# Reshaping a nanobody against ribosomal protein eL30

The starting design was a 115-residue nanobody with no settled place on its target: the modelling could not dock it with confidence. That target was eL30, a protein of the large ribosomal subunit, from an unclassified Candidatus Bathyarchaeota archaeon. All structures and outcomes here were computed rather than measured, with effects on binding inferred from models of the complex.

Target sequence: MDVDKAIATAVRTGKVMFGSNSALQSARTGRAKMIIVASNCPERIRKDIEYYCKLSKVPLLVYKGSSVDLAAVCGKPFLVAALTIRDPGDSDILKLAENNAEEIQGGAS

Starting nanobody: EVQLVESGGGLVQTGDSLRLSCAASGSFGVFLQQAWFRQAPGKQRELVARVYLSGTLKYADFAKVRFTISRDTAKQTVYLQMSSLRPEDTAVYYCAVKQGTTNYWGQGTQVTVSS

Residues are numbered sequentially along each chain, not by an antibody scheme. Each trial changed the nanobody and was compared with the running best, which at first was the starting design.

## Trial 1: Lys98→Trp

The nanobody's Lys98, in the CDR3 loop, had no reliable contacts when it was swapped for a large aromatic. Computed against the running best, the change was negative for binding. The nanobody remained unplaced, and the change was dropped.

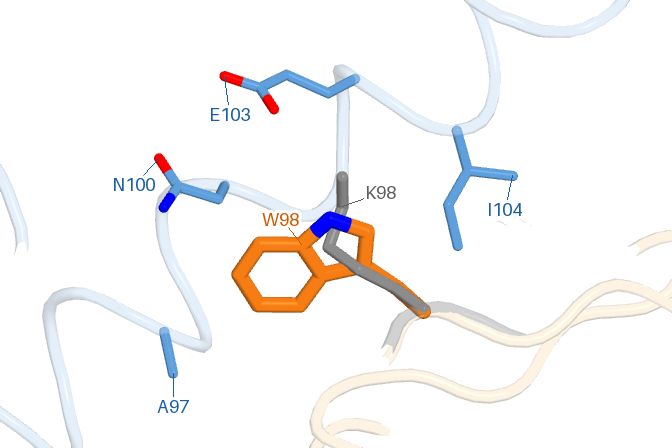
Lys98→Trp near target Ala97, Glu103 and Ile104, with the old binder laid onto the new pose; old side chains are gray, new ones orange and target residues blue. Dashes in these pictures mark polar contacts in a single prediction; the discussion ignores those that don't recur across predictions.

## Trial 2: Tyr52→Ile + Asn103→Leu

Tyr52 in CDR2 and Asn103 in CDR3, neither with a known partner, both became aliphatic. The predicted interface was likely worse than that of the running best. No dependable pose emerged to explain why, and neither change was kept.

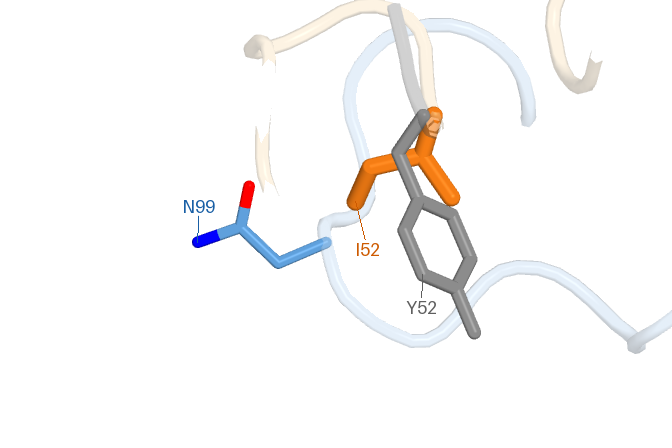
Tyr52→Ile near target Asn99, with the old binder laid onto the new pose.

## Trial 3: Asn103→Arg

The same CDR3 asparagine gave way to a long, positively charged side chain. This variant's predicted binding was weaker than that of the running best. Its position on the target stayed uncertain, and Asn103 remained.

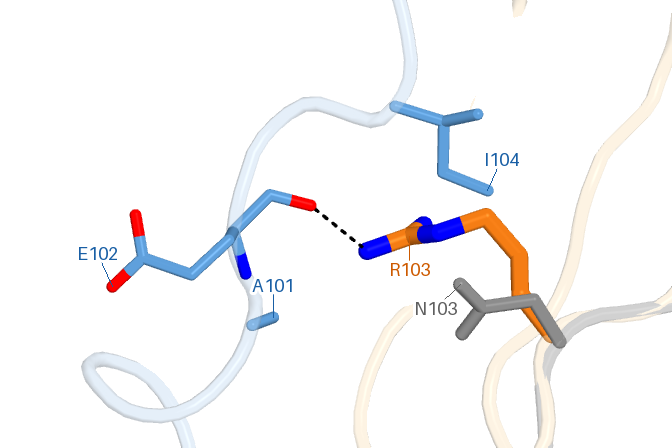
Asn103→Arg near target Ala101, Glu102 and Ile104, with the old binder laid onto the new pose.

## Trial 4: Lys98→Val

Lys98, with no established contacts, was shortened to a branched hydrophobe. The computed outcome was negative for binding. Valine settled the docking no better than tryptophan had, and was discarded.

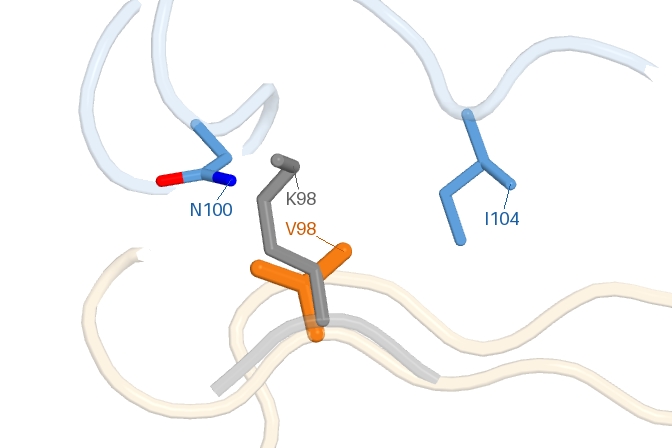
Lys98→Val near target Asn100 and Ile104, with the old binder laid onto the new pose.

## Trial 5: Leu32→Ile + Tyr52→Glu + Leu53→Ile + Asn103→Ala

These changes spanned CDR1 (32), CDR2 (52 and 53) and CDR3 (103), at residues without trustworthy contacts. The modelled interface was likely worse than the running best's. With the pose still unresolved, no single change could be blamed, and all were dropped.

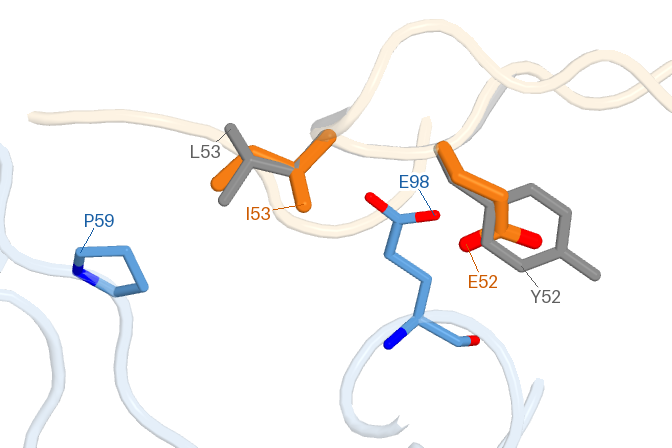
Leu53→Ile and Tyr52→Glu near target Pro59 and Glu98, with the old binder laid onto the new pose.

## Trial 6: Lys98→Thr

This time the unplaced Lys98 became small and polar. Predicted binding was weaker than that of the running best, again without a reliable pose, so lysine stayed. Aromatic, aliphatic and polar replacements had all lost, suggesting that its charge or flexible reach mattered.

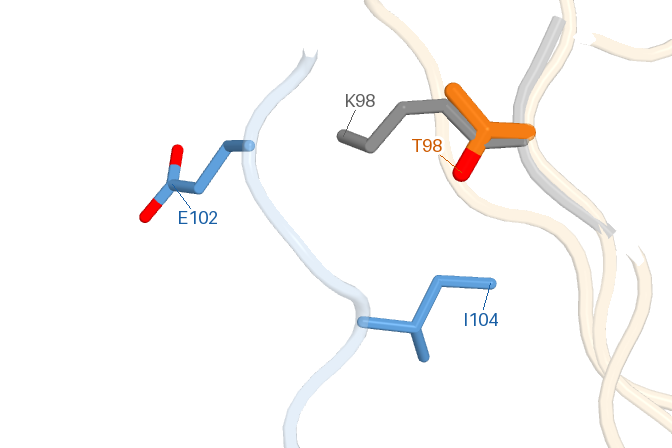
Lys98→Thr near target Glu102 and Ile104, with the old binder laid onto the new pose.

## Trial 7: Arg50→Gly

Arg50 in CDR2, also without a defined partner, lost its entire side chain. The computed result was about flat for binding, and the docking remained uncertain. The arginine seemed to contribute little here, but the starting design stayed the running best.

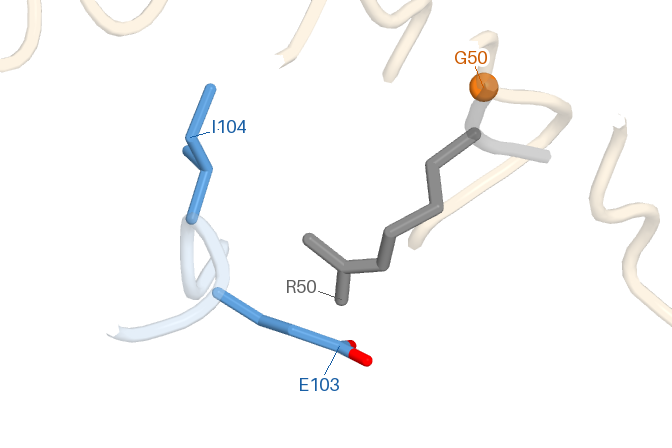
Arg50→Gly near target Glu103 and Ile104.

## Trial 8: Phe28→Tyr + Arg50→Met + Tyr52→Met + Gly55→Arg

Phe28 in CDR1 gained a hydroxyl, while CDR2 received two methionines and an arginine. None of the old residues had dependable contacts. The predicted interface was likely better than that of the running best, and all four changes were carried forward.

The nanobody now docked confidently. Tyr28 rested against the target's Gly30, Met50 against its Glu103 and Met52 against its helical Glu98, while Arg55 grazed its Gly89. Flexible methionines may have suited the carbon stems of those glutamates, though the credit belonged to the whole set.

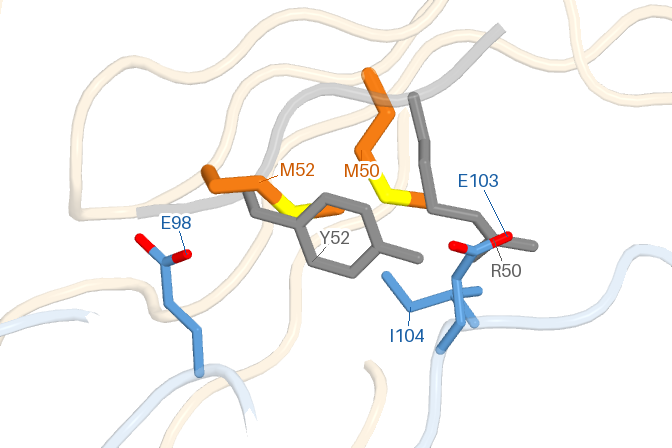
Arg50→Met and Tyr52→Met with target Glu98, Glu103 and Ile104.

## Trial 9: Ser54→Asn

Ser54 in CDR2 had hydrogen-bonded to the target's Glu98 through both backbone and side chain. With asparagine there, predicted binding was weaker than that of the running best. The pose became unreliable, perhaps because the larger amide crowded the target helix, and the change was rejected.

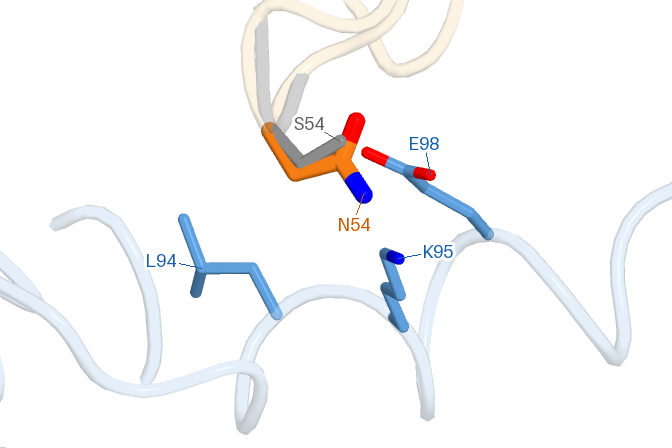
Ser54→Asn near target Leu94, Lys95 and Glu98, with the variant laid onto the earlier design's pose.

## Trial 10: Leu53→Ile + Ser54→Thr + Gly100→Asn + Asn103→Thr

In CDR2, Leu53 had leaned on the target's Leu94 while Ser54 bonded to its Glu98. In CDR3, Gly100 had brushed the target's Lys57 and Asn103 had lain against its Ile104. The computed outcome was strongly negative for binding.

Confident docking was lost, and nothing was kept. Extra bulk at 54 was again a suspect, but any of the four changes could have contributed.

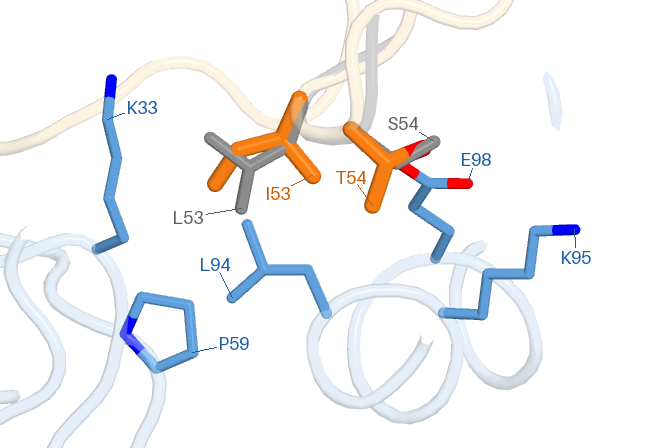
Leu53→Ile and Ser54→Thr near target Leu94, Lys95 and Glu98, with the variant laid onto the earlier design's pose.

## Trial 11: Tyr28→Arg

Tyr28 in CDR1 had rested on the target's loop residue Gly30. With arginine, the modelled interface was likely about equal to the running best's.

The new side chain skimmed the target's Arg28, Thr29, Gly30 and Ser56, and the nanobody's Ser54 picked up contact with target Leu94. These light touches apparently offered no net gain, and tyrosine stayed.

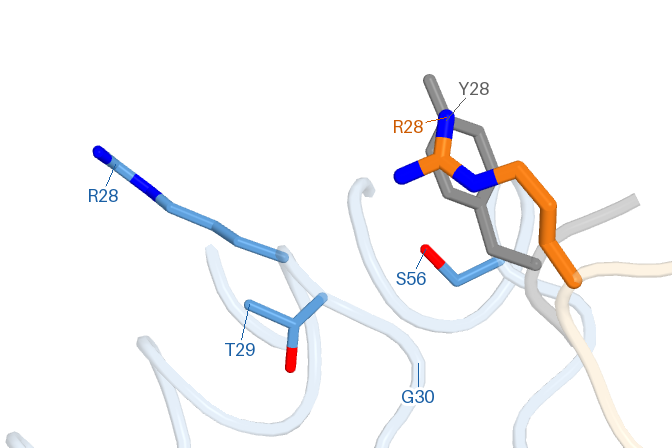
Tyr28→Arg with the target's Arg28, Thr29, Gly30 and Ser56.

## Trial 12: Leu53→Ile + Ser54→Gly

In CDR2, Leu53 had contacted the target's Leu94, and Ser54 had bonded to its Glu98. This variant's predicted binding was far stronger than that of the running best, and both changes were adopted.

Ile53 lay along the target's Leu94, Ala97 and Glu98, while Gly54 kept the backbone bond to Glu98. Nearby, Met52 reached target Glu103, and Arg55 bonded to the backbone of target Gly89 and, through its own backbone, to Glu98.

Removing the serine side chain plausibly let CDR2 settle closer to the helix, consistent with the losses seen with asparagine and threonine. Ile53 had also appeared in two losing sets, however, and neither change was tested alone.

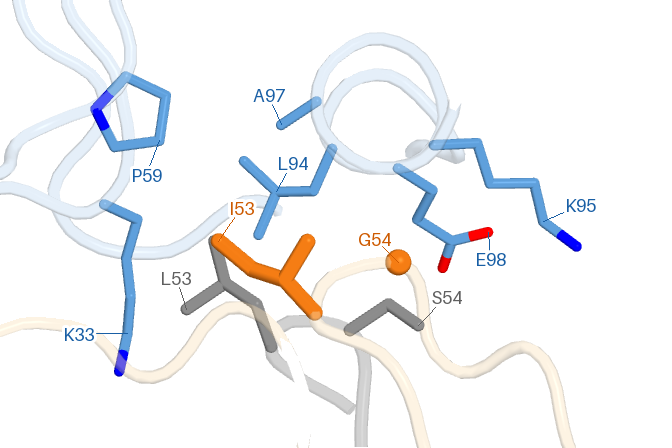
Leu53→Ile and Ser54→Gly with target Leu94, Lys95, Ala97 and Glu98.

## Trial 13: Met50→Asn

Met50 in CDR2 had pressed against the target's Glu103. Computed against the running best, the shorter, polar replacement was strongly negative for binding, and was discarded.

Asn50 hardly reached Glu103. Framework Arg45 also lost target Gly106, Arg55 lost its bond to target Gly89, and Thr56 lost its backbone bond to target Glu98. In this pose, methionine's nonpolar reach seemed to steady the wider interface.

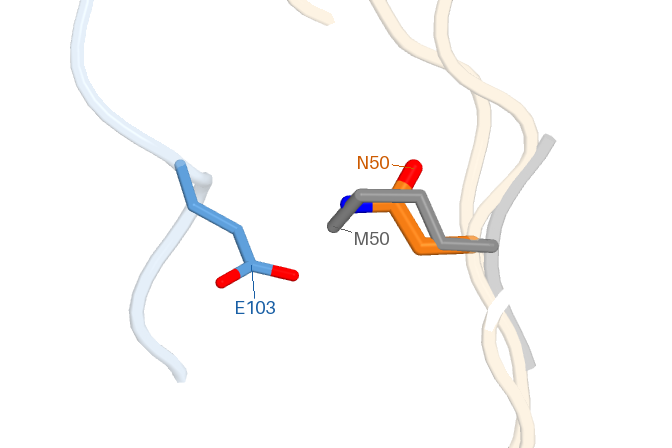
Met50→Asn with target Glu103, with the old binder laid onto the new pose.

## Trial 14: Met52→Tyr + Ile53→Leu + Gly54→Ser + Arg55→Gly

Four CDR2 positions returned to their starting residues. Between them, they had touched the target's Gly89, Leu94, Ala97, Glu98 and Glu103. The predicted interface was likely far worse than the running best's, and the set was dropped.

Tyr52 added a hydrogen bond to target Glu103 and Ser54 bonded to Glu98, but Leu53 held only Leu94 and Gly55 had no lasting contact. The nanobody's Thr56 lost its bonds to Glu98, and its Lys58 slipped off Glu103. New side-chain bonds apparently could not replace the loop's close fit.

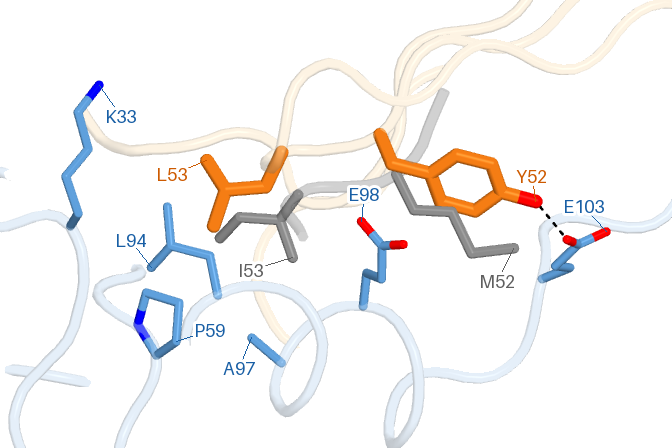
Ile53→Leu and Met52→Tyr with target Leu94, Ala97, Glu98 and Glu103.

## Trial 15: Tyr28→Phe + Met50→Arg + Arg55→Gly + Thr56→Ser

Tyr28 in CDR1 had no steady partner at this stage. In CDR2, Met50 had touched the target's Glu103, Arg55 had bonded to its Gly89 and Glu98, and Thr56 to Glu98. The variant's predicted binding was far weaker than that of the running best, so none of the changes survived.

Arg50 formed a salt bridge with target Glu103, Ser56 bonded to target Lys95 and Glu98, and Phe28 grazed target residues 29 to 31. Yet the Gly89 bond vanished, Met52 and Lys58 lost target Glu103, and Arg45 lost target Gly106. Those losses seemingly outweighed the gains, though no single cause was isolated.

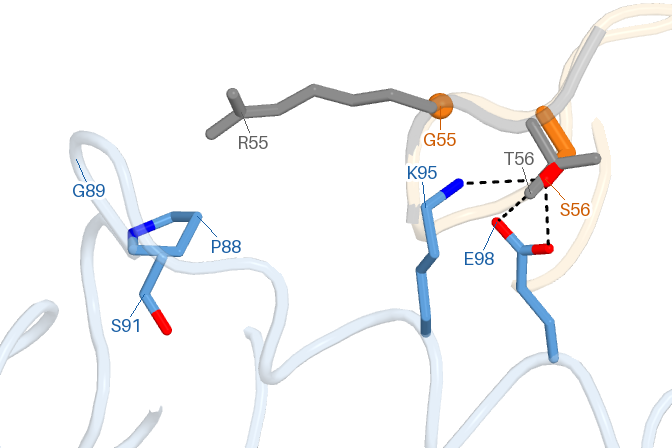
Arg55→Gly and Thr56→Ser with target Gly89, Lys95 and Glu98.

## Trial 16: Val30→Pro

Val30 in CDR1 had sat against the target's Lys33 and Pro59. Proline was computed to be positive for binding, and it joined the running best.

Pro30 kept the contact with Lys33 and traded Pro59 for the target's Val58. That small shift hardly explained the gain, but proline restricts the backbone and may have held CDR1 in a useful shape.

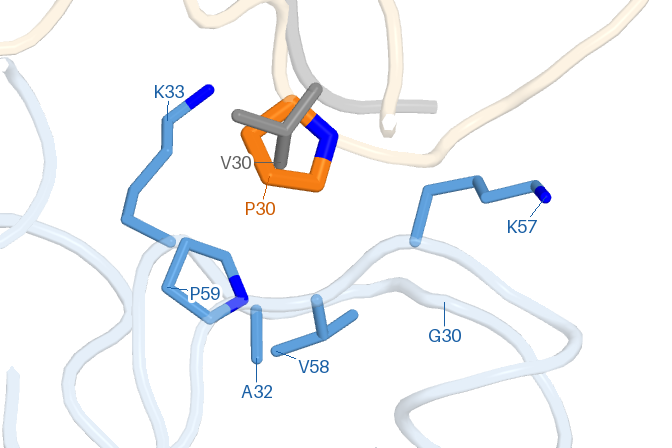
Val30→Pro with target Lys33, Val58 and Pro59.

## Trial 17: Tyr28→Leu

By now, Tyr28 in CDR1 lay against the target's Arg31 and hydrogen-bonded to it. With leucine, the modelled interface was likely far worse than the running best's. The pose became uncertain, and tyrosine was retained.

Leucine is shorter and has no side-chain hydrogen-bonding group. Since arginine had been tolerated in an earlier design, reach and polarity may have mattered more than the ring itself.

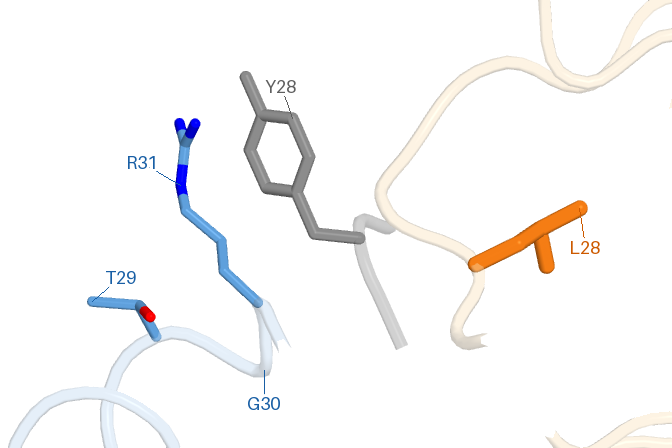
Tyr28→Leu near target Thr29, Gly30 and Arg31, with the variant laid onto the earlier design's pose.

## Trial 18: Leu32→Val + Asn103→Phe

Leu32 in CDR1 had lightly touched the target's Pro59, Ala97 and Ala101, while Asn103 in CDR3 had rested on its Ile104. Predicted binding was far weaker than that of the running best, and the pair was rejected.

No reliable pose remained. Valine may have left a gap, or phenylalanine may have crowded Ile104; the trial could not separate the two.

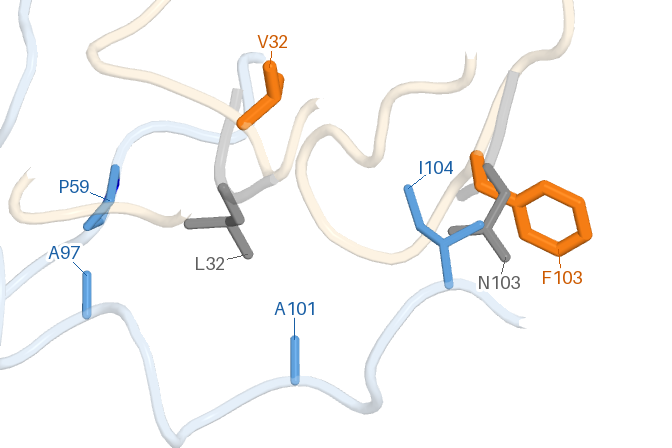
Leu32→Val and Asn103→Phe near target Pro59, Ala97, Ala101 and Ile104, with the variant laid onto the earlier design's pose.

## The final design

The overall best came from trial 16 and carried Phe28→Tyr + Val30→Pro + Arg50→Met + Tyr52→Met + Leu53→Ile + Ser54→Gly + Gly55→Arg. It docked confidently, with far better predicted binding than the start.

Final nanobody: EVQLVESGGGLVQTGDSLRLSCAASGSYGPFLQQAWFRQAPGKQRELVAMVMIGRTLKYADFAKVRFTISRDTAKQTVYLQMSSLRPEDTAVYYCAVKQGTTNYWGQGTQVTVSS

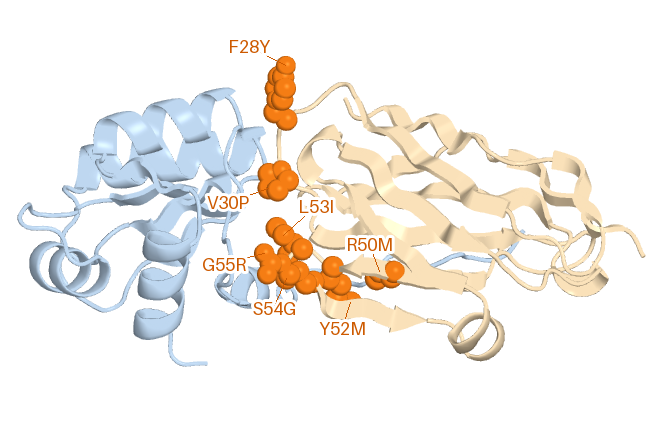
The whole final complex, with the target pale blue, the binder pale orange and side chains that differ from the start as orange spheres.

## What eL30 wanted from a binder

The predictions favored a close fit between CDR2 and the target helix bearing Leu94, Lys95, Ala97 and Glu98. As a group, flexible methionines at nanobody positions 50 and 52, isoleucine at 53, glycine at 54 and arginine at 55 did best. The backbone of residues 54 to 56 bonded to target Glu98, while Arg55 reached target Gly89.

The target's loop from Ala101 to Gly106 offered a second hold. Its Ile104 was surrounded by the nanobody's Gln33, Phe37, Ala96, Lys98, Asn103 and Trp105. The nanobody's Gln33, Arg45 and Lys98 bonded to that loop's backbone, and its Lys58 formed a salt bridge with target Glu103. In CDR1, the models favored proline at 30 and a long, hydrogen-bonding residue at 28, with tyrosine meeting target Arg31.

The predictions argued against added bulk at nanobody position 54, asparagine at 50 and leucine at 28. Every variant replacing its Lys98 or Asn103 also lost, though mostly before a pose was established or alongside other changes. Above all, the models favored preserving the overall fit over adding a hydrogen bond or salt bridge at its expense.